Scientist: The target is the bacterial copper chaperone CopZ: MESVSINVQGMSCGHCVSAVEGSVSKLSGVSSVKVDLGANLVEVTFDKEAVSLEKIKAEIEEQGYDVVA

The starting antibody Fv, numbered sequentially along each chain, is: VH: QVQLVQSGAEVKKPGASVKVSCKGSGYTFTDYYIHWVRQAPGQRLEWIGEIDPEDGEPRYNQKFKGRVTLTVDISASTAYMELSSLRSEDTAVYYCARHNSDDPSYDIWGQGTLVTVSS VL: DVVMTQSPLSLPVTPGEPASISCRSSQSLVNKKGDNFLNWYLQKPGQSPQLLIYGASNRFSGVPDRFSGSGSGTDFTLKISRVEAEDVGVYYCMQMWGFPGTFGQGTKVEIK

The two are predicted to dock like this:
């Protein structure tokens, strides 16, 4: 399992949290996801053999938010 | 018709608490977050917090740290905002609003509740 | 917090004439897809705010087509092509990009 913190802009409220956590948690290989609105971070723990970080970032951007780094 | 109806005006002394209700009708109450916003005389509209009616999970503006509590009663389709340790600068009109997540906006607002804090 | 700045703060108008209100944000409100997270609300005298424009340029249901929004990034404009007496009140811009969402100061539109 690998853990990363992803910088994300545009998450302005609790609905954004639910949207990101809901969509990312459904990716096969993701074990946990947590949004920190105040820090503009999405924290993800995942199996890199089952899912790529690039796929996780793409899922966040599909929800309408910008991955910065 | 979709509407949010709030409880009536309140007059309070400093140090007291106030609880404002916001009843939703004409839509599925649990499908939309309820946000709370206030407007003090001569001041900007200011976000207080939000609550997901589906699970009752609130989120607060840190400016109000520890003084605000948001709750819901799903069976009554009603959200509540309680503000404690009232100060004269808490005198404002308090609004609830329905958050539309598809087109991020407050598409339905309650009529507002005037809270006056005076000694 | 993202600071929203409106101008003018007071706008006396003659019915039938156009009106224009500016809103500027301290941060860009546009995402990589080009969506702008900027709303306009009208608070008529004695009433609560009502949604006019979402996404910088989209009229909310039931809003007359004399209202239009434009702009992107940090600079936004609300226009009323022909002001009517029922359009008096205070106009607010609001951003929903940064947490928490924040409002402008308001622009009071009144008949002169």
């Amino acid at each position: 399992m690998e853990s990363v913190s992803i910088n994300v802009q545009g998450m302005s409220c609790g609905h954004c949290v639910s949207a990101v956590e809901g969509s990312v948690s459904k990716l096969s290989g993701v074990s946990s996801v947590k949004v920190d609105l105040g820090a503009n971070l999405v924290e993800v723990t995942f199996d890199k053999e089952a899912v790529s970080l690039e796929k996780i970032k793409a899922e966040i951007e599909e929800q309408g938010y910008d991955v910065v780094a | 018709q979709v509407q949010l109806v709030q409880s009536g005006a309140e007059v309070k002394k400093p140090g007291a608490s106030v609880k404002v209700s916001c009843k939703g009708s004409g839509y599925t109450f649990t499908d939309y977050y309820i946000h709370w916003v206030r407007q003090a005389p001569g001041q900007r509209l200011e976000w207080i917090g939000e609550i997901d009616p589906e699970d009752g999970e609130p989120r607060y503006n840190q400016k109000f740290k520890g003084r605000v509590t948001l709750t819901v009663d799903i069976s009554a389709s009603t959200a509540y905002m309680e503000l404690s340790s009232l100060r004269s600068e808490d005198t404002a009109v308090y609004y609830c609003a329905r958050h539309n997540s598809d087109d991020p906006s407050y598409d339905i607002w309650g009529q507002g509740t005037l809270v006056t804090v005076s000694s | 917090d993202v600071v929203m700045t409106q101008s003018p703060l007071s706008l006396p108008v003659t019915p039938g004439e156009p009106a224009s209100i500016s809103c500027r944000s301290s941060q860009s409100l546009v995402n990589k897809k080009g969506d702008n997270f900027l709303n306009w609300y009208l608070q008529k005298p004695g009433q609560s705010p009502q949604l006019l424009i979402y996404g910088a340029s989209n009229r909310f249901s039931g809003v007359p087509d004399r209202f239009s929004g434009s702009g992107s990034g940090t600079d936004f404009t609300l226009k009323i092509s022909r002001v009517e007496a029922e359009d008096v009140g205070v106009y607010y811009c609001m951003q929903m990009w940064g947490f928490p969402g924040t409002f402008g100061q308001g622009t009071k539109v009144e008949i002169k």

All structures here, and all gains, losses and ties in binding, are computed rather than measured.

Weaker or stronger: the binder with heavy R59Y and light F37I?

Colleague: Weaker, by prediction. At heavy 59, tyrosine keeps arginine's contact with target V17 and adds G14, while light 37 has no steady contact either way. However, heavy Y33 loses its hydrogen bonds to target G14 and S18, and heavy S101 its bond to target H15, which may outweigh the added packing. The starting design remains our reference.

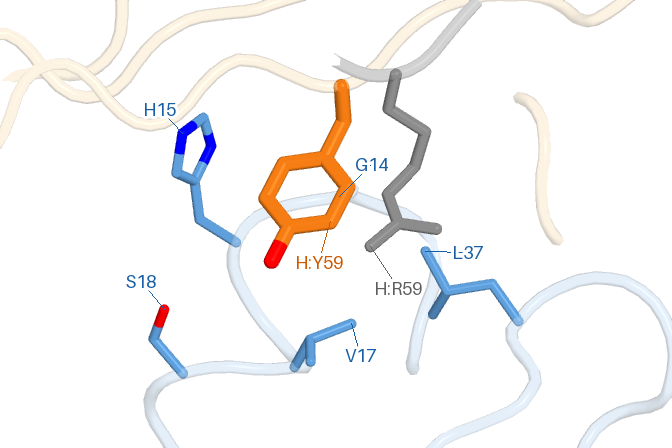
Heavy R59Y, with the old side chain gray, the new one orange, and target G14, H15, V17, S18 and L37 blue. In every panel, a dashed line is a polar contact in that particular model; a bond that most other predictions lack is treated as absent in the text.

Scientist: Explain what heavy Y33N with light N31P does to binding.

Colleague: It greatly impairs predicted binding, leaving no reliable pose. Heavy Y33 lay against target G14 and H15, and light N31 hydrogen-bonded to the backbone of target G64. Asparagine probably covers less surface, and proline cannot donate a hydrogen bond.

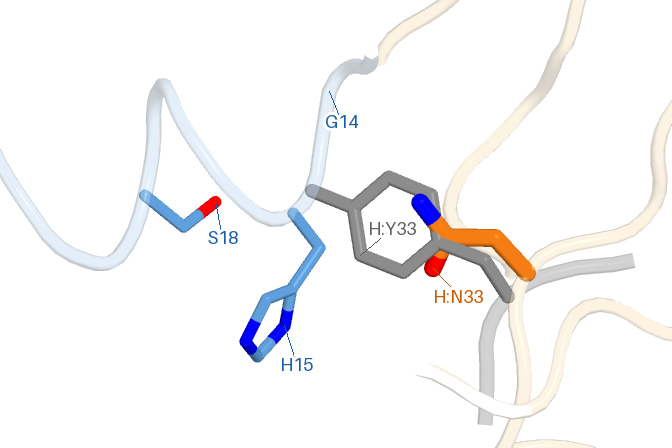
Heavy Y33N with target G14, H15 and S18.

Scientist: How does heavy Y33H with light V30T fare against the reference?

Colleague: About equally in the model, so the reference stays. Histidine keeps the packing on target G14 and H15 without tyrosine's hydrogen bonds, suggesting the ring matters most. Light 30 still only grazes target D66, but light K33 gains a possibly compensating bond to the backbone of target E62.

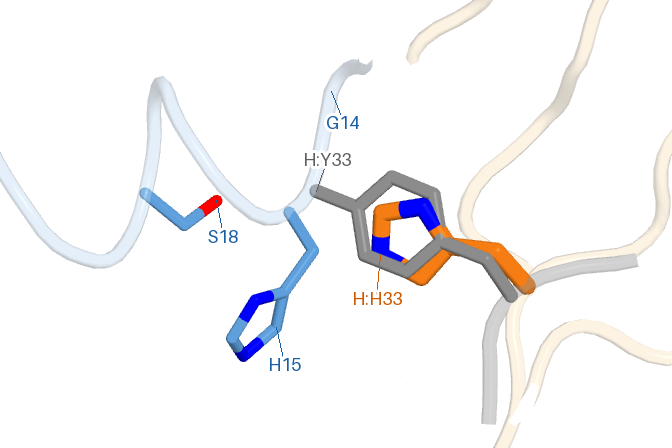
Heavy Y33H with target G14, H15 and S18.

Scientist: Are light N31L and K32R good or bad news?

Colleague: Bad news: predicted binding suffers. Arginine preserves lysine's contacts, including the salt bridge to target E61. Leucine trades the bond to target G64 for packing on G10 and D66, both of which light W97 stops touching. It may simply displace its neighbor.

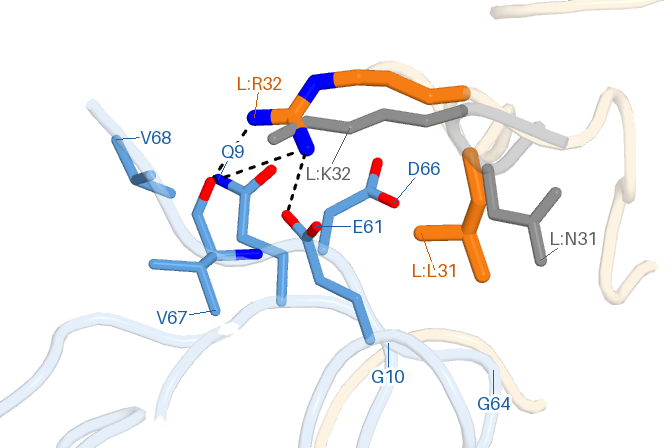
Light N31L and K32R with target residues including G10, E61, G64 and D66.

Scientist: Would heavy S101G with light G98L make binding worse or better?

Colleague: Worse, as modelled. Glycine gives up serine's hydrogen bond and packing with target H15, although heavy H99 now rests against that residue. Light 98 previously brushed target S12, and leucine merely skims Q9, G10 and S12, apparently offering little in return.

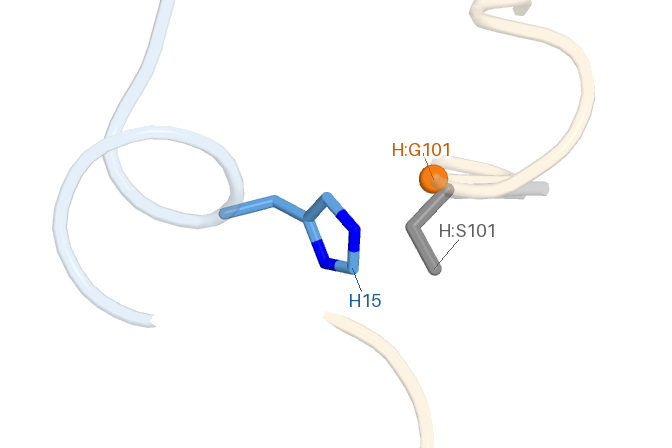
Heavy S101G with target H15.

Scientist: Weaker or stronger with light G98A and F99Y?

Colleague: Much weaker in the prediction, with no dependable pose. Light F99 sat against target S12 and L37, with light G98 just reaching S12. A hydroxyl may be unwelcome near the target's leucine, or the loop may need glycine's flexibility.

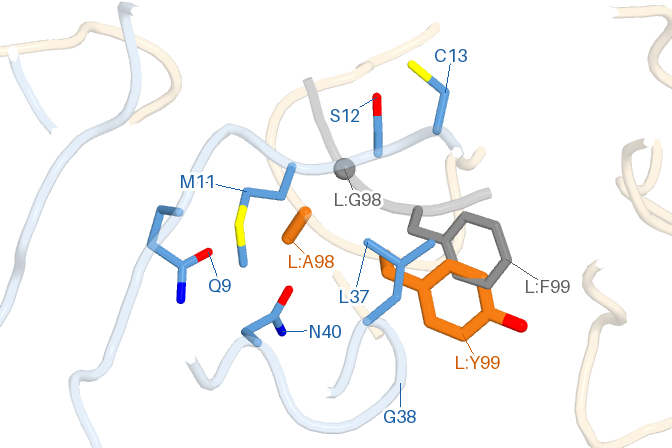
Light G98A and F99Y with target residues including S12, C13 and L37.

Scientist: What do heavy E50K and light W97Y do to binding?

Colleague: They are expected to impair it severely, and no trustworthy complex emerges. Heavy E50 touched target C13 and hydrogen-bonded to the G14 backbone, while light W97 covered target Q9, G10 and D66. Lysine cannot accept that bond, a plausible cause, though the ring change may contribute.

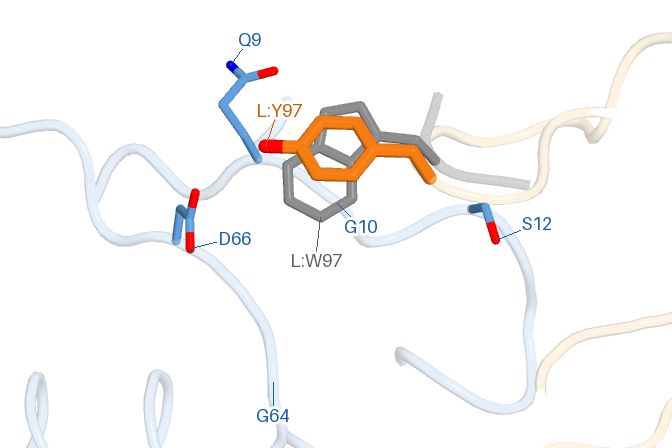
Light W97Y, laid onto the earlier design's pose, with target residues including Q9, G10 and D66.

Scientist: How does the variant with heavy Y33K and light N31D compare?

Colleague: It fares far worse computationally, and its placement is uncertain. Lysine removes the ring that lay on target G14 and H15. Aspartate replaces the amide bonded to target G64, perhaps bringing negative charge too near target D66.

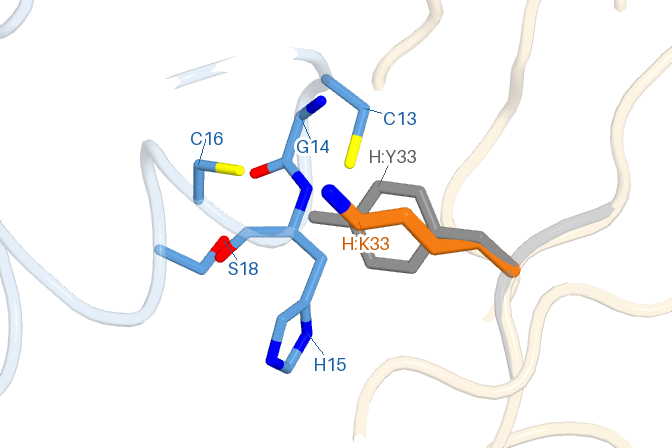
Heavy Y33K, laid onto the earlier design's pose, with target residues including G14, H15 and S18.

Scientist: What's the news on heavy R59G with light N31F?

Colleague: Bad: predicted binding falls sharply, without a credible pose. Glycine removes the side chain that met target V17, and phenylalanine cannot reproduce asparagine's bond to target G64. Either could be responsible.

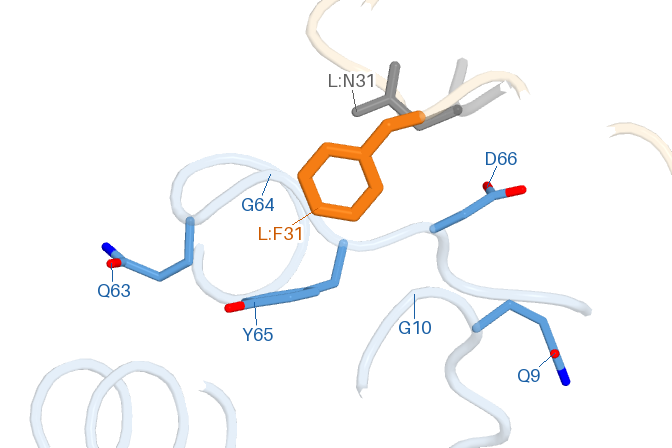
Light N31F with target residues including G10, G64 and D66.

Scientist: Hypothetically, would heavy E50G with light G98R be worse or better?

Colleague: Far worse, according to the model, which cannot settle on a pose. The carboxylate that engaged target G14 is gone, and a large charged residue replaces the glycine beside target S12. Lost bonding and crowding are both plausible.

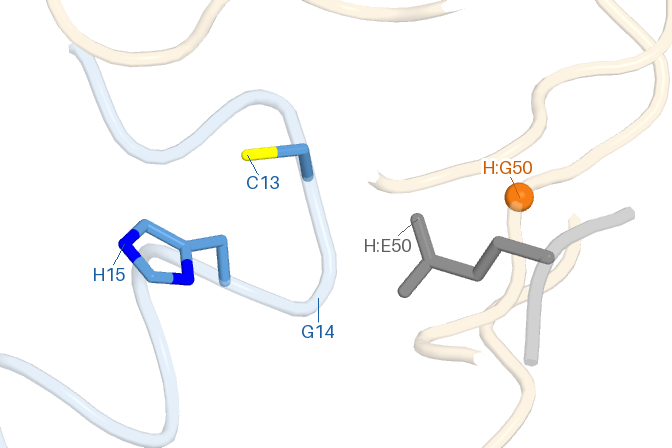
Heavy E50G with target C13, G14 and H15.

Scientist: Weaker or stronger: heavy H35Q with light G98P?

Colleague: Much weaker, by prediction, with no reliable arrangement. Heavy H35 only brushed target C13, and light G98 target S12, so contacts don't explain the size of the drop. Proline might distort the loop.

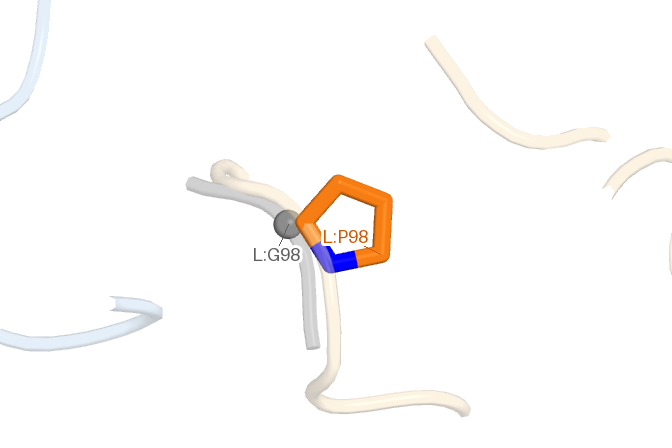
Light G98P, with no target residue near enough to draw.

Scientist: Explain the effect of light M96N with light W97H.

Colleague: They strongly impair modelled binding, and the pose is unresolved. Light M96 bonded to target S12 through its backbone, which asparagine could also do, so its side chain may support the loop. Histidine also offers less surface than tryptophan to target Q9 and G10.

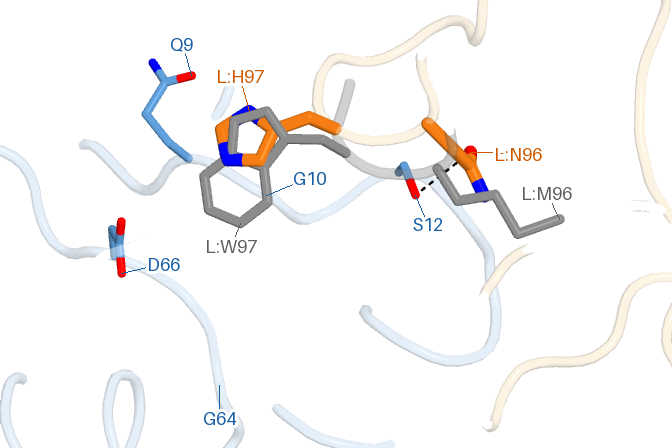
Light M96N and W97H with target residues including Q9, G10 and S12.

Scientist: How does heavy P104R with light W97F fare?

Colleague: It fares better in the prediction and becomes the reference. Proline in CDR-H3 had no steady target contact, whereas arginine hydrogen-bonds to target S12 and the G10 backbone. Phenylalanine keeps the packing on target Q9 and G10 but lets go of D66. Arginine's reach and hydrogen-bond donors could explain the gain, but neither mutation is tested alone.

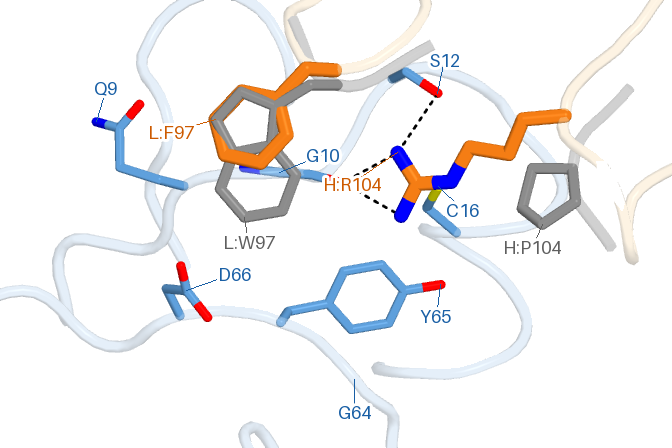
Heavy P104R and light W97F with target residues including Q9, G10, S12 and D66.

Scientist: Good or bad news: heavy Y33Q with light K32Q?

Colleague: Bad news: computed binding drops below the new reference. At heavy 33, glutamine only skims target C13, G14 and H15, losing tyrosine's packing and hydrogen bonds. Light Q32 keeps its hold on target D66 but loses the E61 salt bridge and the bond to the V67 backbone, suggesting that positive charge is useful there.

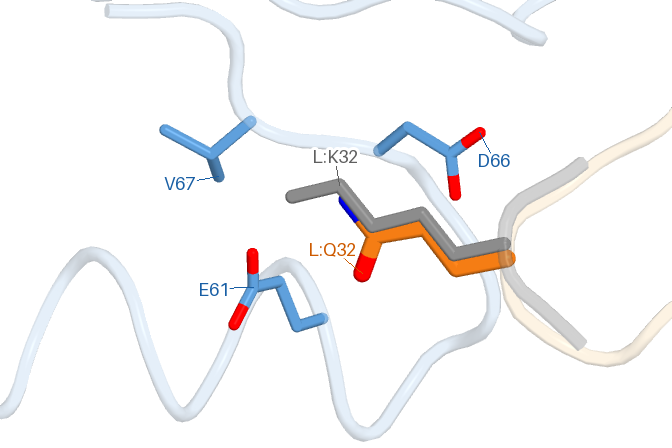
Light K32Q with target E61, D66 and V67.

Scientist: Would heavy S101P and S105T make the binder worse or better?

Colleague: Better, as predicted, and both carry forward into the reference. Proline rests on target H15, as serine did in the previous reference. Heavy 105 has no steady contact before or after, and heavy R59 leaves target V17. These contacts don't explain the gain, though proline might stiffen CDR-H3 in a suitable shape.

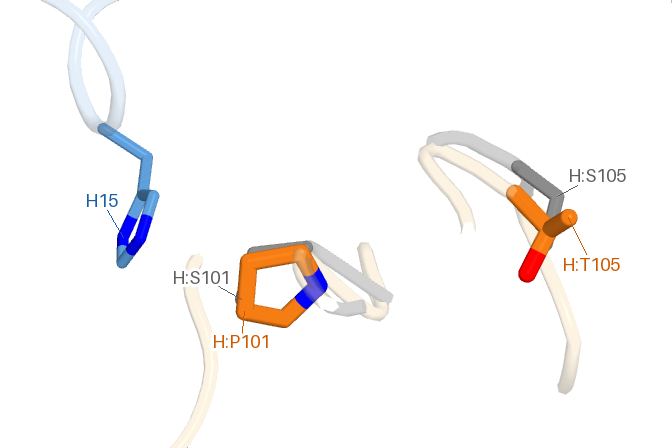
Heavy S101P and S105T with target H15.

Scientist: Weaker or stronger with heavy R104S and light K32Y?

Colleague: Far weaker in the model, with no convincing pose. Serine is probably too short for arginine's bond to target G10, and tyrosine lacks the charge that paired lysine with target E61.

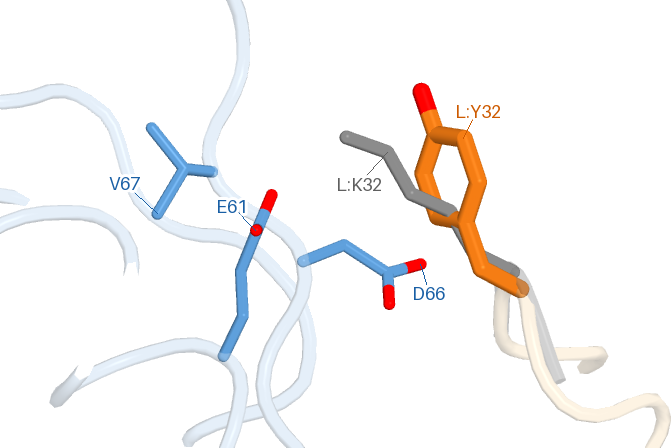
Light K32Y with target E61, D66 and V67.

Scientist: What do light F97L and F99L do to binding?

Colleague: They impair it greatly, by prediction, leaving the pose uncertain. Light F97 lay on target Q9 and G10, and light F99 on target S12 and L37. Leucine is also hydrophobic, so ring size or flatness seems to matter at one or both positions.

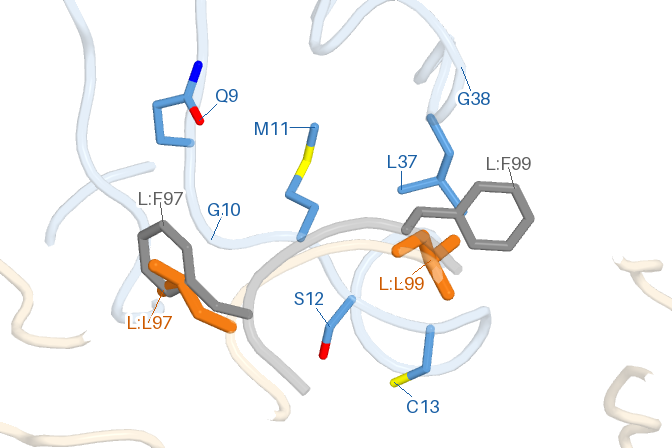
Light F97L and F99L with target residues including Q9, G10, S12 and L37.

Scientist: Which design comes out best overall?

Colleague: The one carrying heavy S101P, P104R and S105T with light W97F. Its predicted binding is far better than the starting design's, and its interface is modelled with confidence: VH: QVQLVQSGAEVKKPGASVKVSCKGSGYTFTDYYIHWVRQAPGQRLEWIGEIDPEDGEPRYNQKFKGRVTLTVDISASTAYMELSSLRSEDTAVYYCARHNPDDRTYDIWGQGTLVTVSS VL: DVVMTQSPLSLPVTPGEPASISCRSSQSLVNKKGDNFLNWYLQKPGQSPQLLIYGASNRFSGVPDRFSGSGSGTDFTLKISRVEAEDVGVYYCMQMFGFPGTFGQGTKVEIK

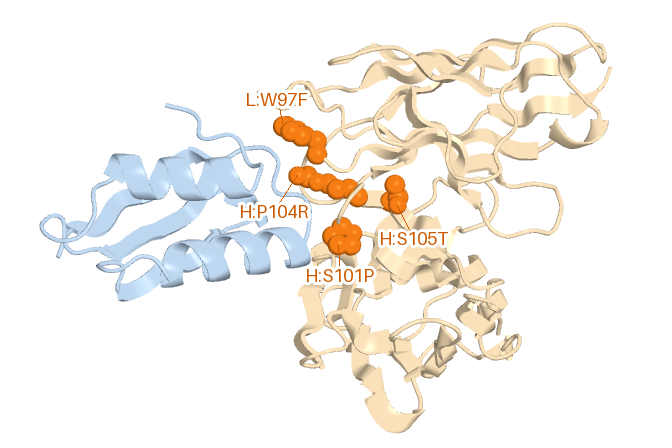
The final complex, with the target pale blue, the binder pale orange and side chains that differ from the start as orange spheres.

Scientist: So what does CopZ want from a binder?

Colleague: The predictions favor rings and hydrogen-bond partners along target Q9 to H15. On the heavy chain, that means a ring at 33 against target G14 and H15, glutamate at 50 for the target G14 backbone, proline at 101 against target H15, and a long donor such as arginine at 104 reaching target G10.

On the light chain, they favor phenylalanines at 97 and 99, methionine at 96 with its backbone bond to target S12, and a positive side chain at 32 facing target E61 and D66.

They disfavor variants that remove those rings or charges, or replace light N31 or G98. Because the mutations come in pairs, each single-position preference remains an inference.